Q: What surface does this nanobody cover on its target, a farnesol dehydrogenase-like protein from Schistocerca?

A: It covers parts of two helices and a strand, where charged side chains mix with aromatic ones. The structures and outcomes here are all computed, and no binding has been measured.

Q: Here are the sequences, each numbered sequentially rather than by an antibody scheme.

Target: MDRWRGRVAVVTGASAGIGAAVVRALLRHGVTVVGMARRPDRVQELAKDAGGGRLHALKGDVSQEGDVVAAFQWVRQHLGAVHILVNNAGIYSEASLTEATEEDMRRVVEVNLLGLSLCTREAVRLMLDHGVHDGHIVHIGSALAQRLPETSEGALSVATKHGVRCLAEGLRRDLAGRGARTRVTVISPGLVLTDVFHDFKVLTREAVLSRPHLRPEDVADALLYALSTPPHVQVNELVVEAVAQGSQPQTQL

Starting nanobody: QVQLQESGGGLVQAGGSLRLSCAASGSIYRIYTMGWYRQAPGKQRELVAAIDDDGDIDYANSVKGRFTISRDNAANTVYLQMNSLKPEDTAVYYCNVFALLDDGETEYYWGQGTQVTVSS

Computed backbone of the complex, before any changes:
Amino acid sequence: MDRWRGRVAVVTGASAGIGAAVVRALLRHGVTVVGMARRPDRVQELAKDAGGGRLHALKGDVSQEGDVVAAFQWVRQHLGAVHILVNNAGIYSEASLTEATEEDMRRVVEVNLLGLSLCTREAVRLMLDHGVHDGHIVHIGSALAQRLPETSEGALSVATKHGVRCLAEGLRRDLAGRGARTRVTVISPGLVLTDVFHDFKVLTREAVLSRPHLRPEDVADALLYALSTPPHVQVNELVVEAVAQGSQPQTQL
Amino acid sequence: QVQLQESGGGLVQAGGSLRLSCAASGSIYRIYTMGWYRQAPGKQRELVAAIDDDGDIDYANSVKGRFTISRDNAANTVYLQMNSLKPEDTAVYYCNVFALLDDGETEYYWGQGTQVTVSS
């Protein structure tokens, strides 16, 4: 981690869960962190534990190109470059395809695929414009993207997480073709205890507590490992699950 | 630094109306949330109404239907229209702003407070 001290990271979905844990972890290692979220007040609360790092709370919706462009323009103007991007913003809809509304379907695709793609595009542009050729792009995927769904719930959400793995490989090839050494890693967690479940009818917070699960900090630790590898080593994908989780059907996140 | 200029308080009879305003100035990049809190003697400061830069509004239950918050983003100004005032609305009203400054810091700012007194 020492080589990242004083470097600039952008973390999307930074206000809670895995994103907040990633922000805290990066701040403890002296990274300057731009936390992007729809609730910047919640991002600001993470500054209490900043350690040697600095935190900037930016409001934005990753699915809105104007918000993404404005956030990366802000980074350019105030910080110069970006060195790390963590695409953590994501949503999960429990609805089956036959029960999902168009609004839910559109929102899932727009956040998980379009938003990730827009943030990646702007981060890479900023890296190249500032001569950053040794950055690191991290996508937060899902262990559910390692296999086909075992239930009818959440199929579109799972499909987008398969799409994230495809986008990561395409990006690796694009960066290599440009002569950039910027690395691309997918962190694919299993079931993680977060507050995202409060809108869920099947996978409630109480149901998650009764099952083998990860903490957001476990995912952040996996991210720190990938960042800490020598510059010539690319961790392409890291699947992280709770002990005994992988022997059971994955019915939800 | 952020400075908040509050106006519009005073004495009014029950059933009357007042309009509060608060203008924010300083080295502000973007104002995320503007709002009003109030504190009656011997009570804790409580939220009255808040409005973010997307127009999402939150009202305290005790003021719903009587108070209206609005915001002029170009002027960095928030307004509170207070109708059907009751003696229970008597308090010091504080403007509150959550903002991103030009130096990249985010912070909450408070006005000096404006007295609203509703006579029976």

The first variant carries D52Y, D103Y and T106S. What do the original residues touch?

A: Binder Asp52 forms a salt bridge with target Lys59, Asp103 has no steady partner, and Thr106 hydrogen-bonds to target Gln44 and packs against it and Ala57. The variant underperforms the start in silico, with no reliable pose. Losing the salt bridge may contribute, but the three effects cannot be separated.

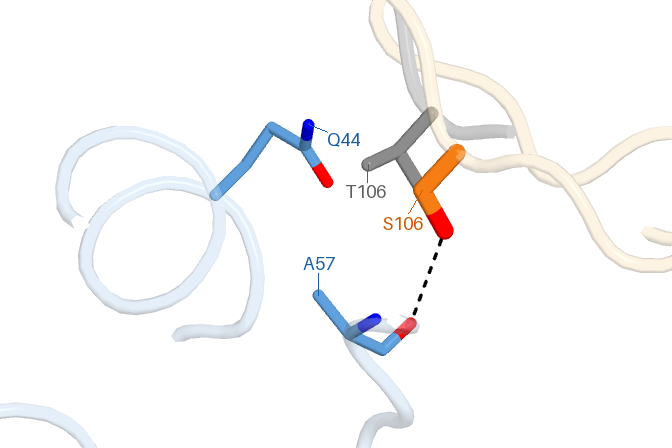
T106S beside target Gln44 and Ala57, with the old side chain gray, the new one orange and target residues blue. Each close-up shows one of several predicted models, with close polar atoms joined by dashes; only those that persist from model to model count as bonds in the text.

Q: What about F98Y alone?

A: Binder Phe98, in CDR3, rests against target Pro40, Asp41 and Gln44. Tyrosine underperforms in silico and yields no trustworthy placement. It adds only a hydroxyl, so this spot probably lacks room or a partner for that polar group.

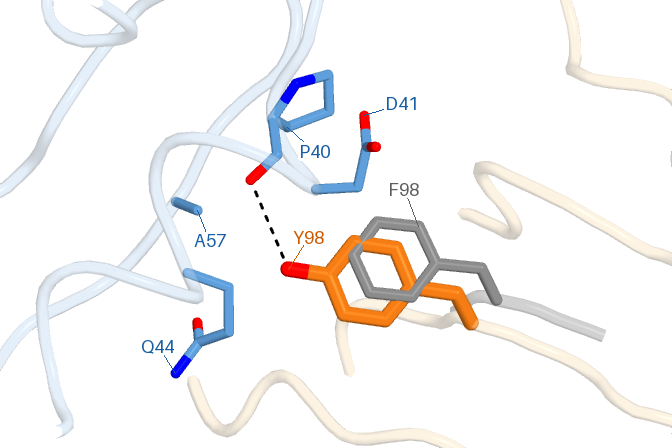
F98Y with target Pro40, Asp41, Gln44 and Ala57.

Q: And F98Y together with Y29F and D102T?

A: Besides changing Phe98, this alters binder Tyr29, which lies against target Trp74 and His78, and Asp102, whose backbone hydrogen-bonds to His78. In silico it underperforms the start. The pose is uncertain, and F98Y could account for that by itself.

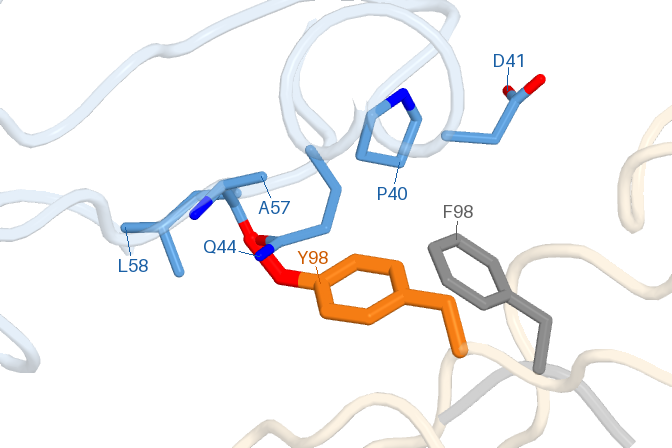
F98Y amid target Pro40, Asp41, Gln44, Ala57 and Leu58.

Q: How do F98Q, D102H and G104T fare?

A: Binder Phe98 and Asp102 have the contacts just described, while the backbone of Gly104 hydrogen-bonds to target His56. The trio underperforms in silico, without a dependable pose. Glutamine gives up the ring, and threonine may strain a loop shape that glycine allows.

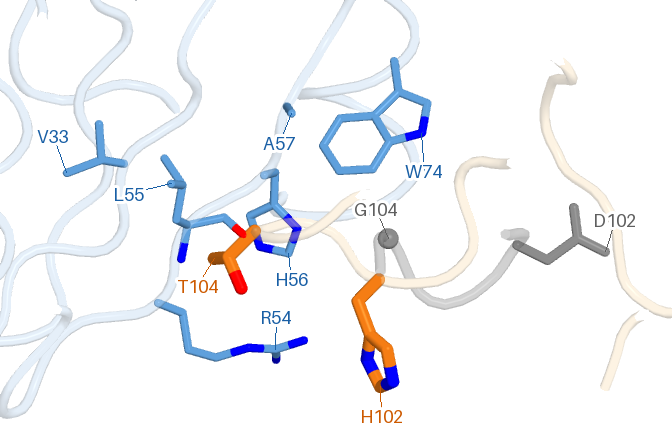
G104T and D102H laid onto the earlier pose, near target Arg54, His56, Ala57 and Trp74.

Q: What happens with D54S, D102N and T106V?

A: Binder Asp54 also pairs with target Lys59, while Asp102 bonds to His78 and Thr106 to Gln44. This set underperforms in silico, so the start remains the current lead. No clear pose emerges, perhaps because an acid and a hydrogen-bonding hydroxyl disappear together.

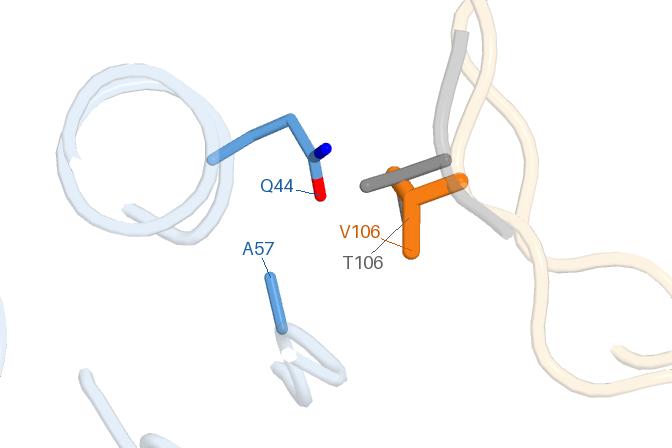
T106V next to target Gln44 and Ala57.

Q: What about D58E, T106S and E107D?

A: Binder Asp58 and Glu107 have no steady contacts, while Thr106 holds target Gln44 and touches Ala57. The variant outperforms the start in silico and becomes the current lead, with all three substitutions kept. Ser106 retains the backbone hydrogen bond and packing with Gln44 but loses the other contacts, and binder Asp53 stops packing on target Lys59. Neither new acid finds a steady partner, so the contacts do not explain the gain.

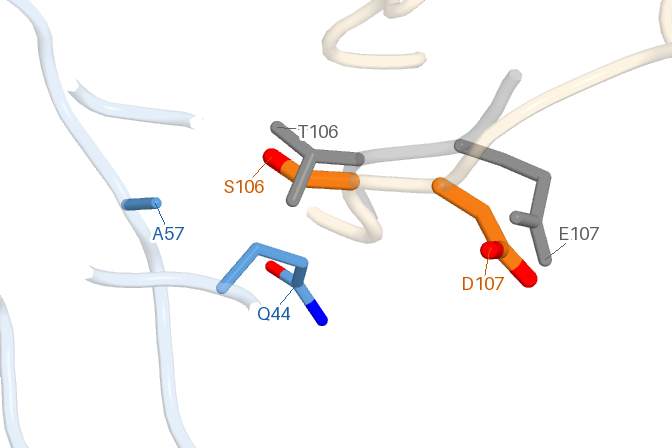
T106S and E107D with target Gln44 and Ala57.

Q: On that background, what do Y29V, Y32W and F98Y do?

A: Binder Tyr32 packs against target Pro40 and Lys59 and hydrogen-bonds to the Ala57 backbone, while Tyr29 and Phe98 sit as before. In silico, the variant underperforms the current lead by a wide margin. It has no credible pose, plausibly because three aromatic contacts change at once, including the already unfavorable F98Y.

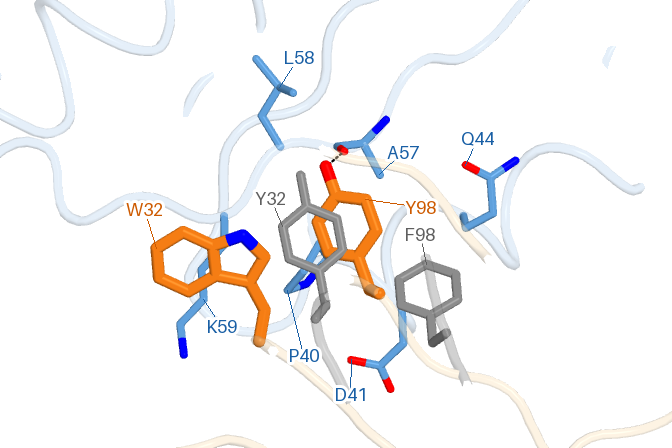
F98Y and Y32W near target Pro40, Asp41, Gln44, Ala57 and Lys59.

Q: And Y108L by itself?

A: Binder Tyr108 only grazes target Asp41. Leucine underperforms heavily in silico, leaving the pose unresolved. So light a contact does not explain this, though the ring might support CDR3 in this arrangement.

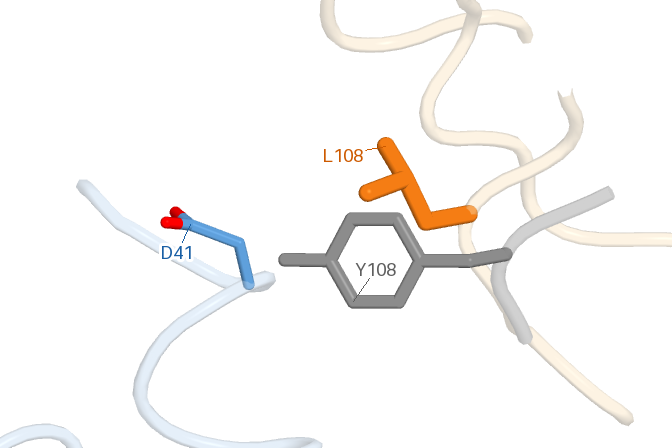
Y108L beside target Asp41.

Q: How about R30I, F98N and E105R?

A: Binder Arg30 sits near the like charge of target Lys59, Phe98 covers the Pro40 patch, and Glu105 forms a salt bridge with target Arg54. The combination greatly underperforms in silico and finds no settled position. Any relief from removing Arg30 is probably outweighed by losing the ring and putting a positive charge near Arg54.

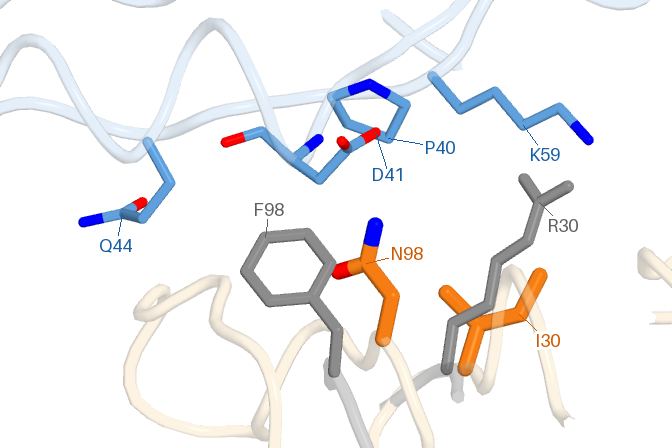
F98N and R30I with target Pro40, Asp41, Gln44 and Lys59.

Q: What comes of Y29F, R30S and L101K?

A: Binder Tyr29 contacts target Trp74 and His78, Arg30 is close to Lys59, and Leu101 has no steady partner. This variant also underperforms sharply in silico. With no reliable pose the cause is unclear, but removing the apparent charge clash is again not enough.

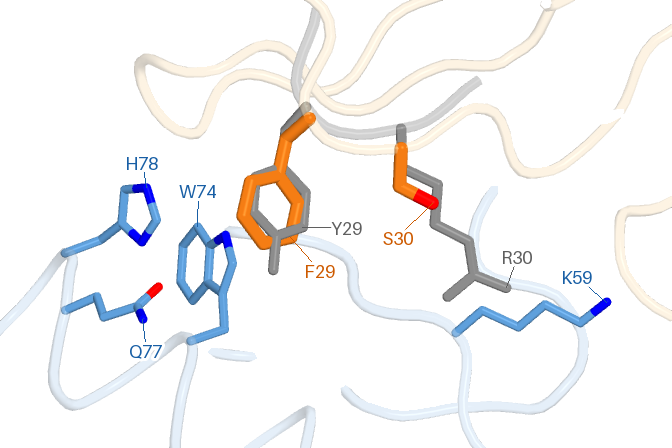
Y29F and R30S near target Lys59, Trp74, Gln77 and His78.

Q: What about L100M, E105F and Y108L?

A: Binder Leu100 packs against target Trp74, Glu105 pairs with Arg54, and Tyr108 brushes Asp41. Together the substitutions strongly outperform the current lead in silico, and all carry forward.

The pose shifts. Phe105 lies against target His56, Trp74 and His78, Leu108 packs along Asp41, Gln44 and Glu45, and Met100 only skims Trp74. Binder Thr33 gains packing and a hydrogen bond with target Asp41, and framework Tyr37 bonds to Glu45. Meanwhile binder Tyr29 leaves Trp74, and Tyr32 releases Pro40 and Ala57. A ring among aromatic neighbors plausibly favors this arrangement, and Y108L, unfavorable alone, seems to depend on its companions.

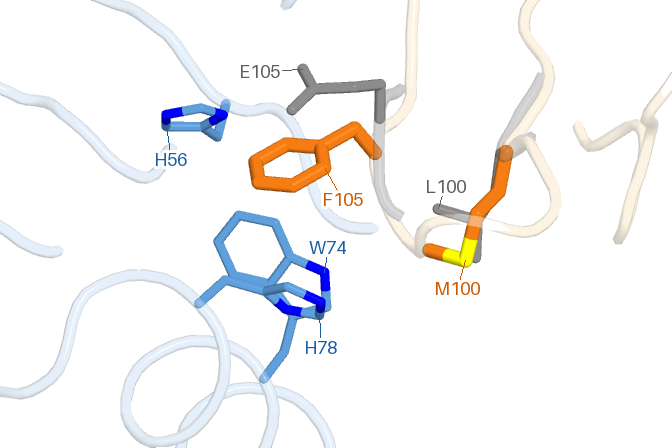
E105F and L100M with target His56, Trp74 and His78, the old binder laid onto the new pose.

Q: From there, what does L108T do?

A: Binder Leu108 lies along target Asp41, Gln44 and Glu45. Threonine markedly underperforms in silico, with no convincing pose. Although these neighbors are polar, leucine probably covers their carbon portions in a way that a shorter, more polar side chain cannot.

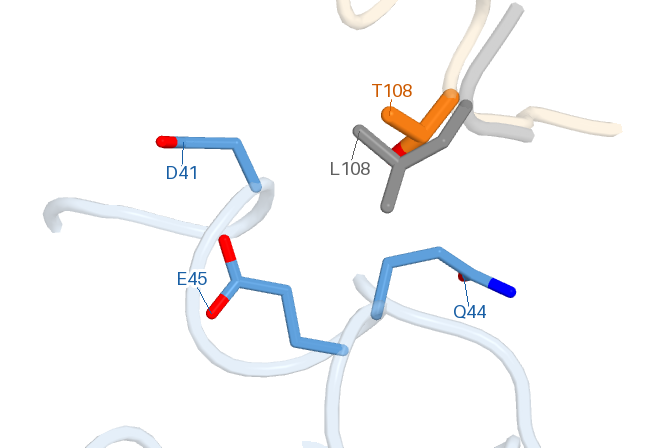
L108T against target Asp41, Gln44 and Glu45.

Q: And G104T, D107E and L108K?

A: The backbone of binder Gly104 now hydrogen-bonds to target Trp74, Asp107 lightly touches Gln44, and Leu108 packs on the same helix. In silico the variant underperforms by a long way, and its placement is uncertain. Lysine might seem suited to the two nearby acids, but losing leucine's packing or glycine's flexibility may cost more.

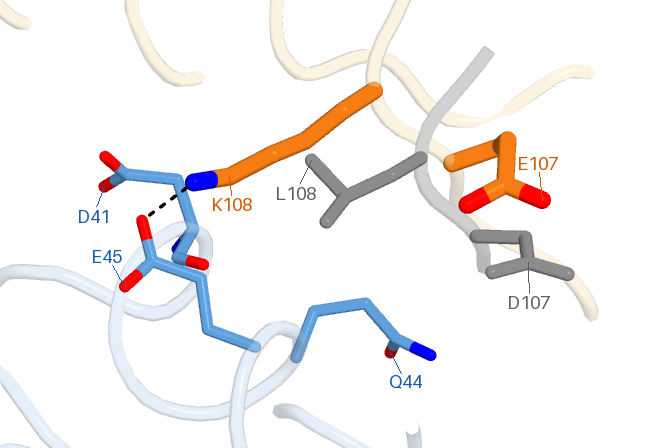
L108K and D107E near target Asp41, Gln44 and Glu45.

Q: How does D102P fare?

A: In this pose, binder Asp102 has no steady target contact. Proline outperforms it in silico and joins the current lead. It has no steady contact either, so the contacts give no explanation, though proline may stiffen CDR3 in a useful shape.

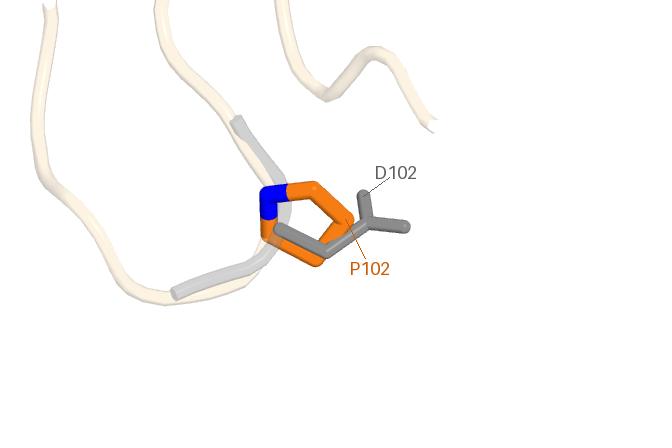
D102P, with no target residue close enough to be drawn.

Q: What about T33R?

A: Binder Thr33 packs against target Asp41 and hydrogen-bonds to it. Arginine substantially underperforms in silico. It forms a salt bridge with Asp41 but also presses against target Arg39, so repulsion and crowding likely outweigh the new pairing.

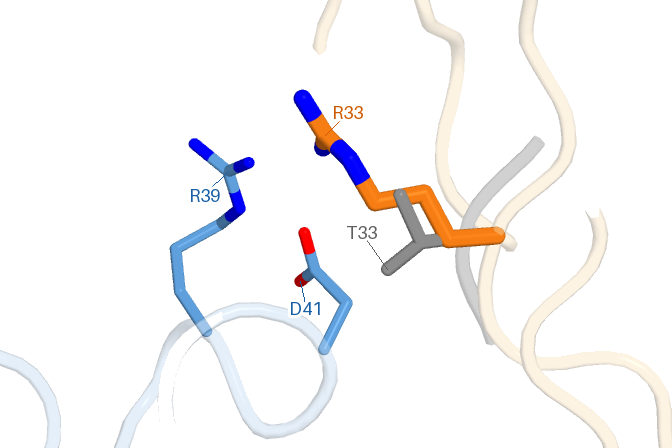
T33R beside target Arg39 and Asp41.

Q: And F105E?

A: Binder Phe105 sits against target His56, Trp74 and His78. Restoring the original glutamate underperforms severely in silico. It barely reaches target Arg54 and loses the aromatic packing, which supports the ring's importance in this pose.

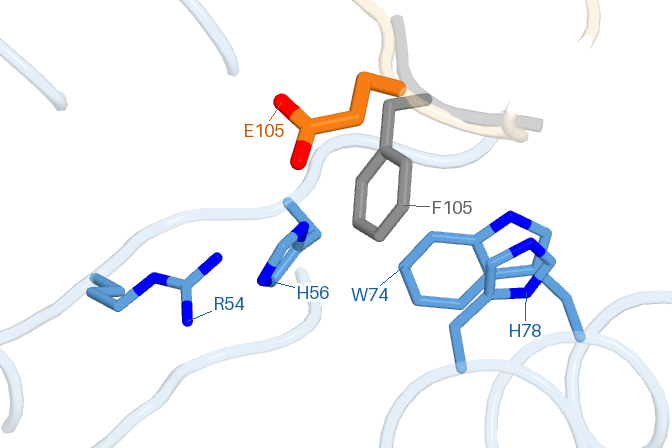
F105E with target Arg54, His56, Trp74 and His78.

Q: Which design is best overall?

A: The one carrying D58E, L100M, D102P, E105F, T106S, E107D and Y108L. It far outperforms the start in silico, with a confidently predicted interface.

Final nanobody: QVQLQESGGGLVQAGGSLRLSCAASGSIYRIYTMGWYRQAPGKQRELVAAIDDDGDIEYANSVKGRFTISRDNAANTVYLQMNSLKPEDTAVYYCNVFAMLPDGFSDLYWGQGTQVTVSS

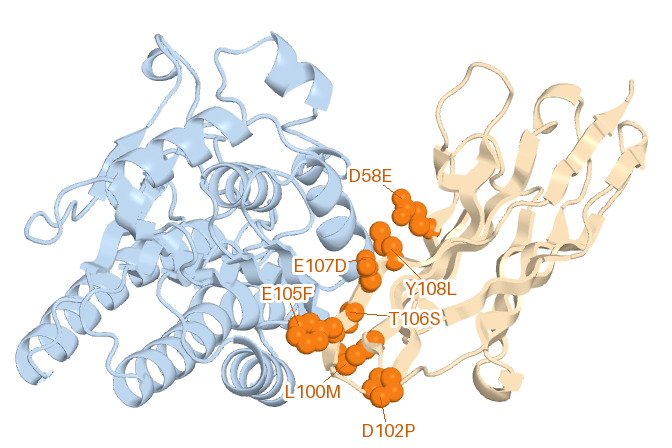
The final complex, with the target pale blue, the binder pale orange and side chains that differ from the start as orange spheres.

Q: What does this target want from a binder?

A: The predictions favor nonpolar packing from CDR3: phenylalanine at 98 against target Pro40, Asp41, Gln44 and Ala57, phenylalanine at 105 against His56, Trp74 and His78, and, in that setting, leucine at 108 along the Asp41 helix. Proline suits binder position 102, and the backbones of Asp103 and Gly104 bond to target His78 and Trp74.

CDR2 supplies acids, though none was tested alone. In the final model, binder Asp52, Asp53 and Asp54 pair with target Lys59, Asp56 with Arg38, and Glu58 with Arg39 and Arg42. Binder Tyr32 packs on Lys59, while Thr33 and Tyr37 hydrogen-bond to target Asp41 and Glu45.

The predictions argue against polar replacements at binder positions 98 and 108, a return to glutamate at 105, and arginine at 33, where reaching one target acid also means meeting a like charge.